# Minibinder recognition of a TerB family protein

The target is a TerB family tellurite resistance protein from the PVC group.

Target sequence: MTISELTHKQLVGLVALLEAVVMADKTVSLPEQDVLSTVVAAVGEEMYRALLEDADNRFENLEALKRYLTEISDQGAREVIYGTVWEEAVASPSVNHQESELLAWLASTWAITV

Starting binder: PPNLSPREALRNPHLLPPSPDAPERLARYKAFKRPMLRYVAAALAGDEAVLDVLRDAAEREEDPDIRRMYELSYNVFAFILAAQQ

A model of the two together, with the target as the first chain:
Amino acid sequence: MTISELTHKQLVGLVALLEAVVMADKTVSLPEQDVLSTVVAAVGEEMYRALLEDADNRFENLEALKRYLTEISDQGAREVIYGTVWEEAVASPSVNHQESELLAWLASTWAITV
Amino acid sequence: PPNLSPREALRNPHLLPPSPDAPERLARYKAFKRPMLRYVAAALAGDEAVLDVLRDAAEREEDPDIRRMYELSYNVFAFILAAQQ
């Protein structure tokens, strides 16, 4: 399953998670930009902007995002989203406890298996 | 271009690299991604040995970028295992 096969709901979840991870850093390095560019290439710039706007309008806080994410039940979608967000977090040159805790919560909540 | 602020990167997709497919960078991510997902599954099963594997891998890794990936993974999996107690 690839990013381009995700539904709109699943893509909003992906983009919101990427936003949370990227906003936790002071700057966004080239490796981190590469992961974002992969997502933009998969959905197109126009759709990406719409997804980001939708996510901004839906999620006032992290708790709202977490509630939304529990409603994403497709295992293939969960694994694609988790893997993409993980690549973004790992691309950072520094360890961030907020990102680590978010990834741990997500893996536990979605029962990620490979 | 050099580093972007979080808002610049998120809100200006036209500033992002046009092709994120540098062969060496892609090969590095692929080599790391598959083992990492297996470690997630082990941690969810409560296998505390995964922390030892990640610590040993980090100590042996000569590439500082890949070592940092193991260190971040150690932290993530420590959170997962702690939440199961």

All structures here are computed, and every effect on binding is a prediction drawn from them, not a measurement.

## Step 1. Positions 69 and 79

With lysine in place of the binder's Met69 and arginine in place of Phe79, predicted affinity is lower. The starting design remains the reference, the best design so far. Its Met69 packs against target Val90, and its Phe79 against target Ser100 and Glu101, whereas the variant cannot be placed reliably. Charging two hydrophobic contacts may be the cause, though neither substitution is isolated.

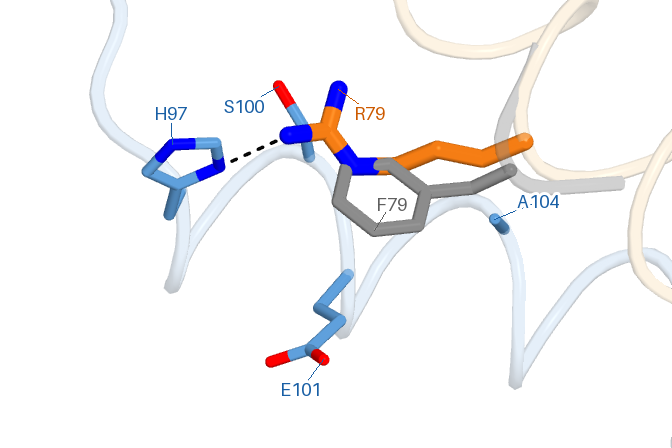
Arginine in place of binder Phe79 near target His97, Ser100, Glu101 and Ala104, with the old side chain gray, the new one orange and target residues blue. In every panel, a dashed line is a polar contact in that particular model; the description keeps to bonds found in a majority of the models.

## Step 2. Position 44

Phenylalanine in place of the binder's Leu44 is predicted to be helpful, and the variant becomes the reference. The leucine lies against target Ser108 and Ile112; the ring keeps Ser108 and trades Ile112 for Thr113. A broader side chain may suit this end of the target, although binder Met36 loses touch with target Trp86.

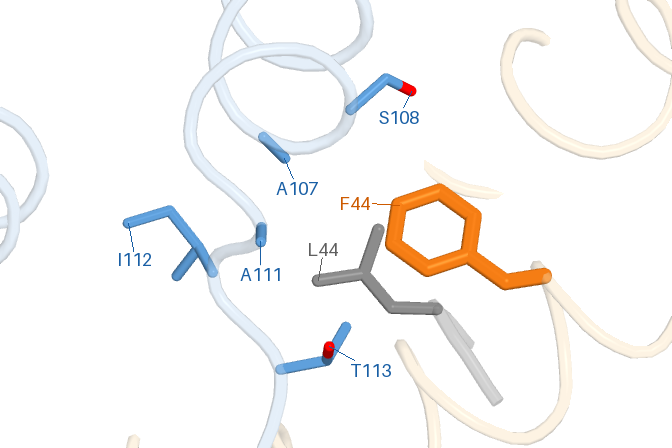
Phenylalanine in place of binder Leu44, beside target Ser108, Ile112 and Thr113.

## Step 3. Position 37

Tyrosine in place of the binder's Leu37 leaves predicted affinity about level, and the reference stands. The leucine rests on target Thr113, which the tyrosine only grazes. That contact seems to contribute little.

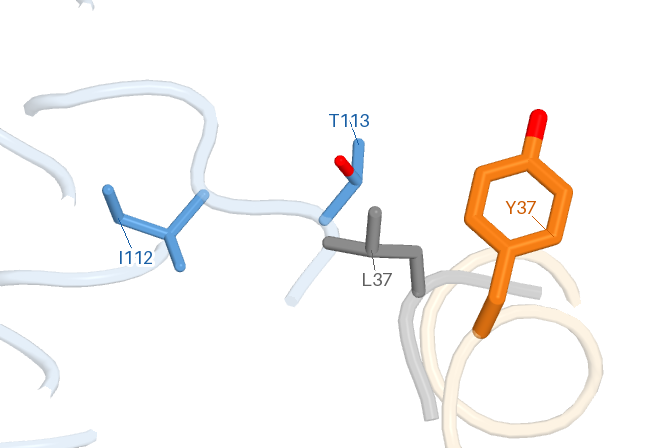
Tyrosine in place of binder Leu37, with target Ile112 and Thr113.

## Step 4. Positions 37 and 44

Arginine in place of the binder's Leu37, together with glutamine in place of Phe44, is predicted to be harmless but is not adopted. The arginine brushes target Thr113 and Val114, and the glutamine keeps none of the ring's contacts. New contacts around binder Pro13 might compensate, but the result suggests that the ring is dispensable in some settings.

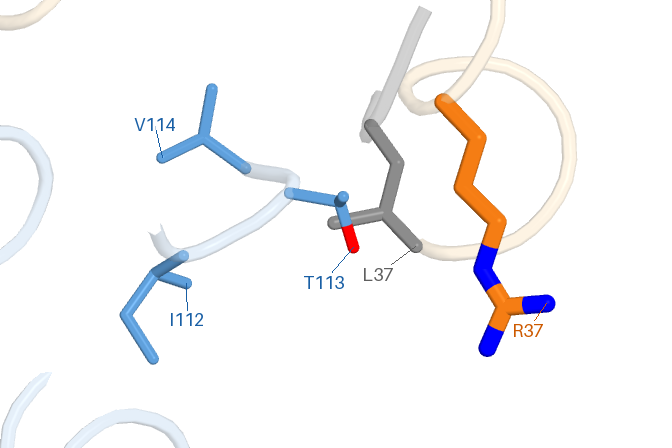
Arginine in place of binder Leu37, with target Ile112, Thr113 and Val114.

## Step 5. Position 25

Computed binding goes up with methionine in place of the binder's Arg25, giving a new reference. The arginine forms a salt bridge with target Glu87; the methionine packs against target Val35, Thr84 and Glu87. Binder Arg28 takes over the salt bridge, while binder Leu26 and Tyr29 gain contacts. The benefit may therefore come from how the whole helix settles in this design.

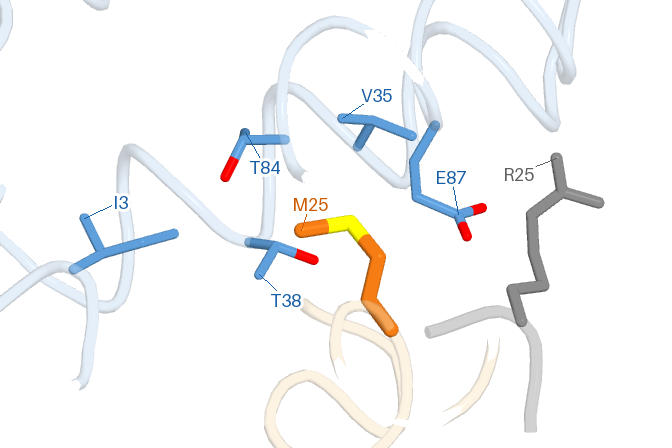
Methionine in place of binder Arg25 near target Val35, Thr84 and Glu87, with the old binder laid onto the new pose.

## Step 6. Positions 16 and 44

With tyrosine in place of the binder's Leu16 and leucine in place of Phe44, predicted affinity is much lower, so the reference is kept. Leu16 packs against target Gln33, Leu36 and Ser37, while the tyrosine reaches only Leu30. Leu44 retains target Ser108 and adds Ala111. Reversing step 2 and loosening the loop could both contribute.

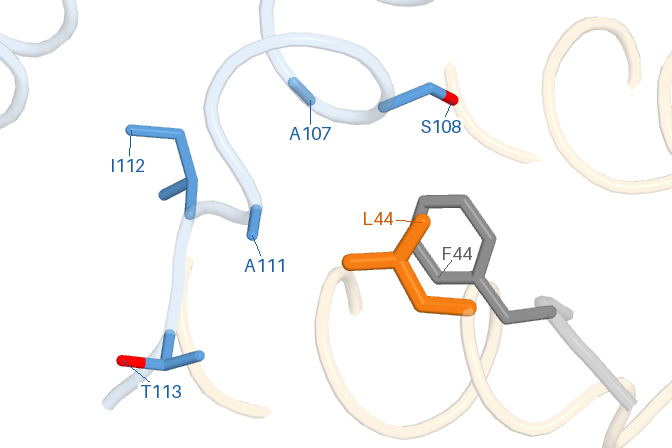
Leucine in place of binder Phe44, near target Ser108 and Ala111.

## Step 7. Positions 9 and 16

Asparagine in place of the binder's Ala9 and tyrosine in place of Leu16 leave computed binding essentially unchanged, and neither is retained. Asn9 keeps the contact with target Val28 and adds a backbone hydrogen bond to Gln33; Tyr16 lies against target Leu30 and Gln33. The pose shifts: binder Leu4 loses its backbone pairing with target Val28, while binder Arg7 gains salt bridges to target Glu19 and Asp56. These exchanges may cancel.

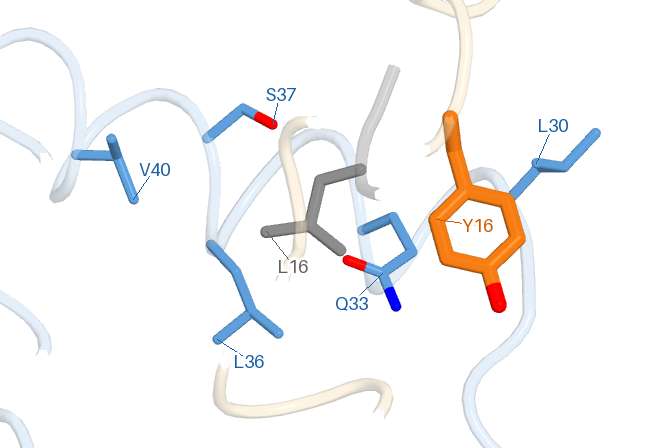
Tyrosine in place of binder Leu16, with target Leu30, Gln33, Leu36 and Ser37.

## Step 8. Position 3

Leucine in place of the binder's Asn3 is predicted to be very harmful and is discarded. The asparagine only skims the target around Thr27 to Leu30 and Gln33, yet the variant has no dependable pose. Such light contacts do not explain so large an effect.

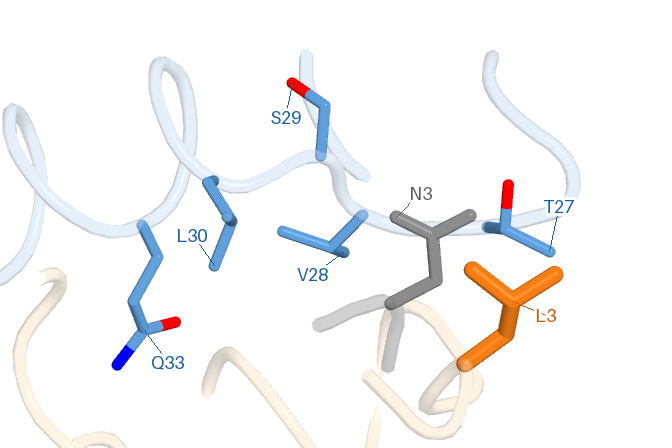
Leucine in place of binder Asn3, near target Thr27, Val28, Leu30 and Gln33.

## Step 9. Positions 72 and 80

Computed binding goes down sharply with isoleucine in place of the binder's Leu72 and valine in place of Ile80. The reference stays. Leu72 nests among target Trp86, Ala89, Val90, Ser100 and Leu103, and Ile80 covers target Ala104; the variant yields no trustworthy complex. Both substitutions preserve hydrophobicity, so shape probably matters at one or both sites.

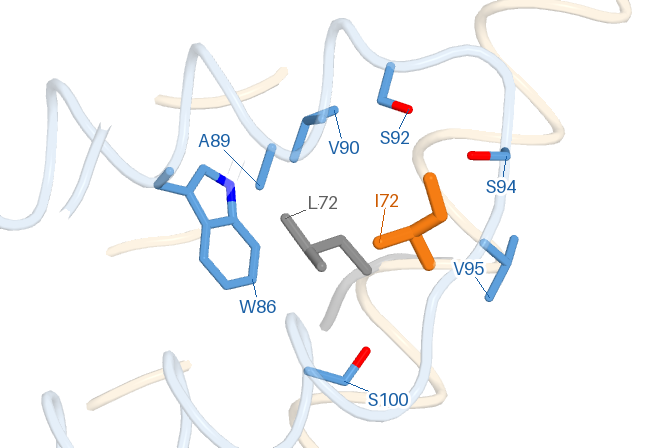
Isoleucine in place of binder Leu72, among target Trp86, Ala89, Val90 and Ser100.

## Step 10. Position 9

Predicted affinity is lower with asparagine alone in place of the binder's Ala9, and alanine stays. The asparagine keeps target Val28 and hydrogen-bonds to Gln33, but binder Leu4 again loses its backbone pairing with Val28. The new bond apparently fails to repay that loss. Comparison with step 7 suggests that Tyr16 offsets the cost there.

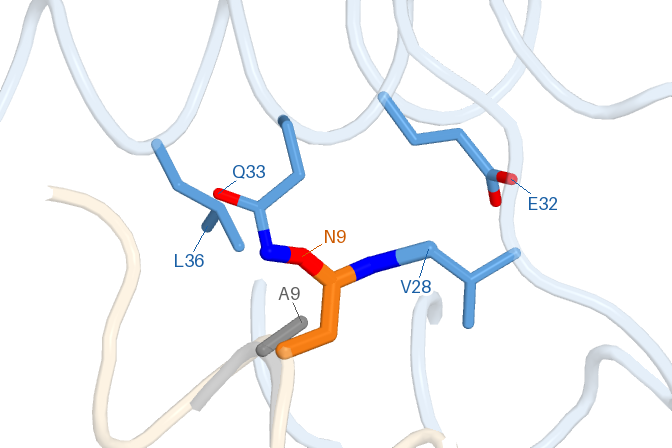
Asparagine in place of binder Ala9, beside target Val28 and Gln33.

## Step 11. Positions 13 and 36

Valine in place of the binder's Pro13 and histidine in place of Met36 are together predicted to be helpful, and both enter the reference. The proline touches target Val40, Glu45, Tyr48 and Arg49; in a shifted pose, the valine packs against Gln33, Leu36, Ser37 and Tyr48. Met36 has no lasting contact, whereas His36 hydrogen-bonds to target Tyr82 and packs against it and Trp86, as suits a polar aromatic ring. Binder Arg7 also gains salt bridges to target Glu19 and Asp56. Either substitution could underlie the gain.

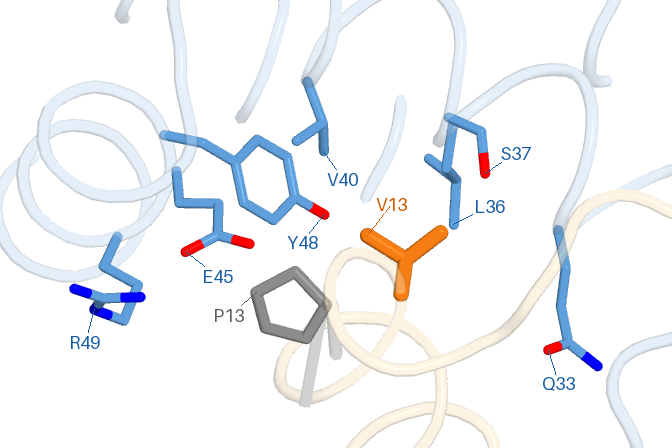
Valine in place of binder Pro13, with target Gln33, Leu36, Ser37 and Tyr48.

## Step 12. Position 13

Isoleucine in place of the binder's Val13 is predicted to be neutral, so valine stays. The longer side chain keeps target Leu36 and Ser37, gains Val40, and gives up Gln33 and Tyr48. This surface seems to accept either branched hydrophobic residue.

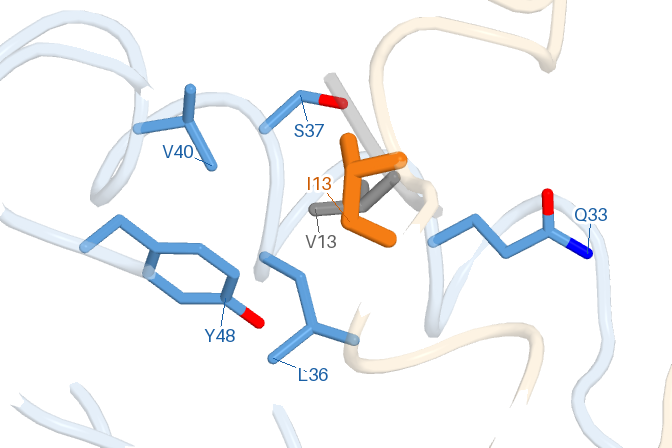
Isoleucine in place of binder Val13, with target Leu36, Ser37 and Val40.

## Step 13. Position 72

With alanine in place of the binder's Leu72, predicted affinity is far lower, and the reference is unchanged. The leucine sits among target Trp86, Ala89, Val90, Val95, Ser100 and Leu103, and without it no convincing pose emerges. A methyl group presumably leaves this largely nonpolar pocket unfilled.

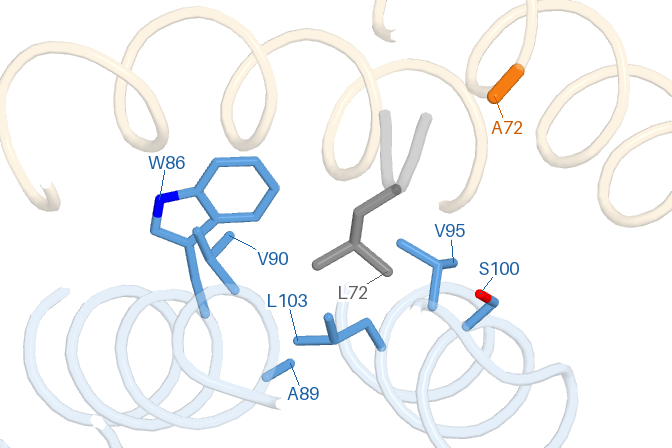
Alanine in place of binder Leu72 near target Trp86, Val90 and Leu103, with the variant laid onto the earlier design's pose.

## Step 14. Positions 22 and 26

Threonine in place of the binder's Ala22 and alanine in place of Leu26 make computed binding go down steeply; both are dropped. Ala22 packs against target Asp34 and Leu26 against target Val35, but neither replacement holds a contact. Binder Arg7 loses its salt bridges too. The start of the binder's second helix may help seat the complex, though the two effects cannot be separated.

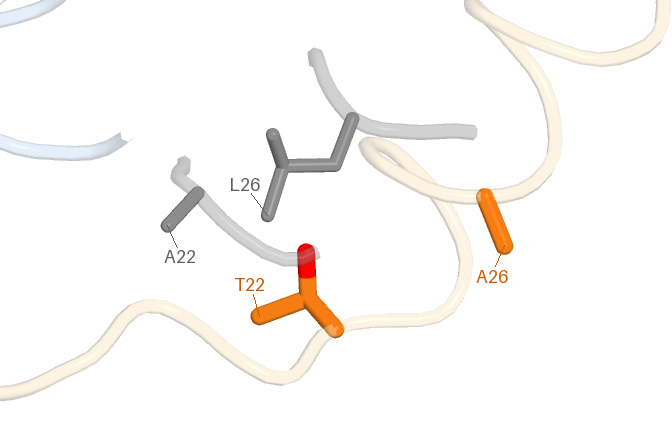
Threonine in place of binder Ala22 and alanine in place of Leu26, with the old binder laid onto the new pose and no target residue close enough to draw.

## Step 15. Positions 16 and 25

Predicted affinity is higher with tyrosine in place of the binder's Leu16 and arginine in place of Met25, and this becomes the reference. Position 16 touches target Gln33 either way. Arg25 keeps the methionine's contact with target Pro31 and adds a salt bridge to Asp34. That pairing may contribute, but it is not isolated. Since step 5 favors methionine, the preferred residue probably depends on the pose and its neighbors.

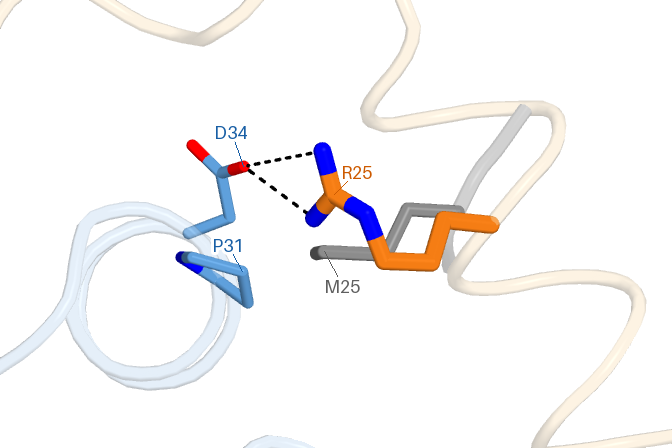
Arginine in place of binder Met25, beside target Pro31 and Asp34.

## Step 16. Position 72

Arginine in place of the binder's Leu72 is predicted to be severely harmful, so leucine is kept. The leucine's packing around target Trp86, Val90 and Leu103 gives way to an unresolved pose. A long, charged side chain is probably a poor match for a pocket that seems to require snug nonpolar filling.

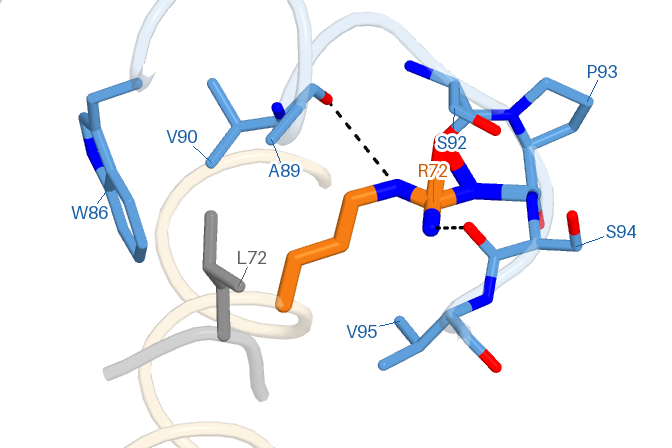
Arginine in place of binder Leu72, near target Trp86, Ala89, Val90 and Val95.

## Step 17. Positions 10 and 29

Computed binding goes down with lysine in place of the binder's Leu10 and phenylalanine in place of Tyr29, and the reference holds. Phe29 reproduces the tyrosine's contacts with target Trp86, Glu87, Val90 and Ala91. Lys10 gains salt bridges to target Glu19 and Asp56 but loses packing against Val22 and Leu36 and a backbone hydrogen bond to Tyr48. Those losses are the likelier cause, though the tyrosine's missing hydroxyl may also matter.

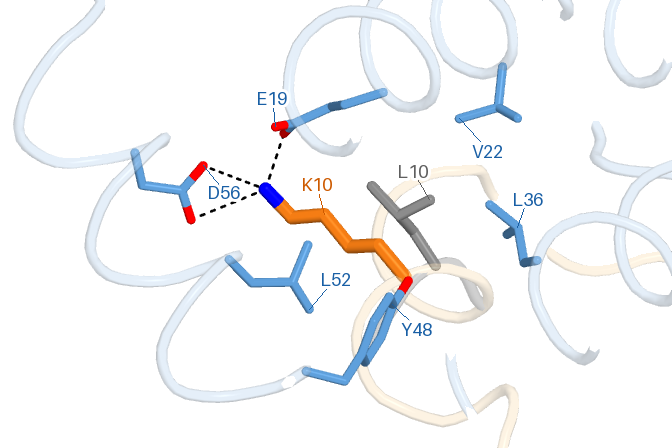
Lysine in place of binder Leu10, with target Glu19, Val22, Leu36 and Asp56.

## Step 18. Positions 10 and 30

Methionine in place of the binder's Leu10 and arginine in place of Lys30 are predicted to be harmless, without displacing the reference. Met10 preserves the leucine's contacts and also reaches target Leu18, while Arg30 maintains the salt bridge to target Glu87. Each conserves the original chemistry, which plausibly explains the even result.

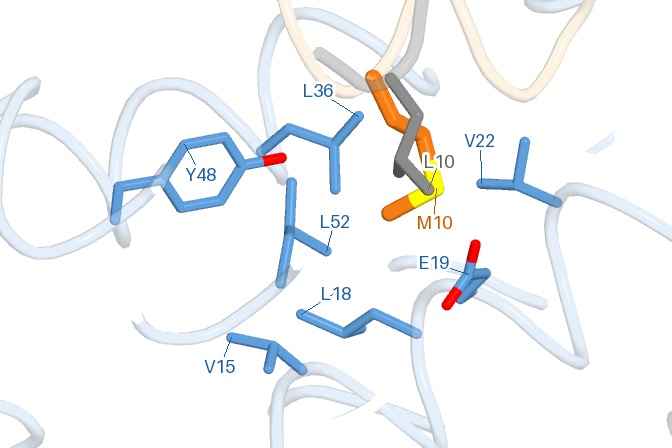
Methionine in place of binder Leu10, among target Leu18, Val22, Leu36 and Leu52.

## The resulting design

The best design is the reference from step 15: PPNLSPREALRNVHLYPPSPDAPERLARYKAFKRPHLRYVAAAFAGDEAVLDVLRDAAEREEDPDIRRMYELSYNVFAFILAAQQ

It differs from the start by Val13, Tyr16, His36 and Phe44, with Arg25 restored. Its predicted affinity is much higher, and its interface is modeled with confidence.

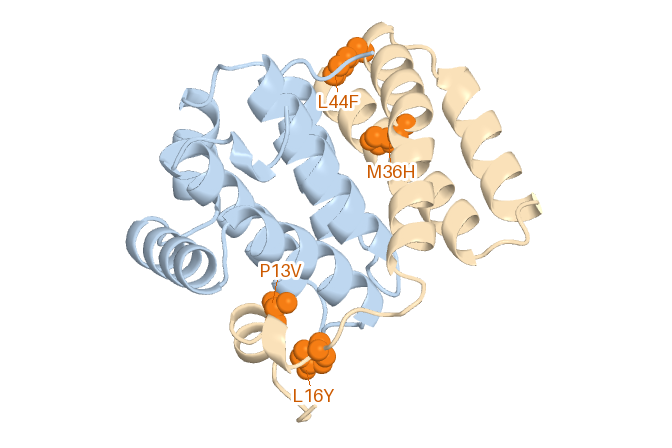
The final complex, with the target pale blue, the binder pale orange and side chains that differ from the start as orange spheres.

## What this target wants

The predictions favor leucine at binder position 72, in the pocket around target Trp86, Val90 and Leu103, supported by hydrophobic Met69, Val76, Phe79 and Ile80 on the same helix. At the second hydrophobic patch, around target Val22, Leu36 and Tyr48, they favor leucine or methionine at binder position 10 and valine or isoleucine at 13, with a small alanine nearby at 9.

In the best model, binder Arg7 and Arg11 pair with target Glu19 and Asp56, binder Arg25 with target Asp34, and binder Lys30 with target Glu87. Binder His36 meets target Tyr82 and Trp86, and phenylalanine is preferred to leucine at binder position 44. Position 37 appears tolerant, while 16 and 25 depend on context.

The predictions argue against shrinking or charging binder Leu72, replacing Asn3 with leucine, or altering Ala22 and Leu26 together. Above all, they favor keeping the hydrophobic packing intact and placing charges around it.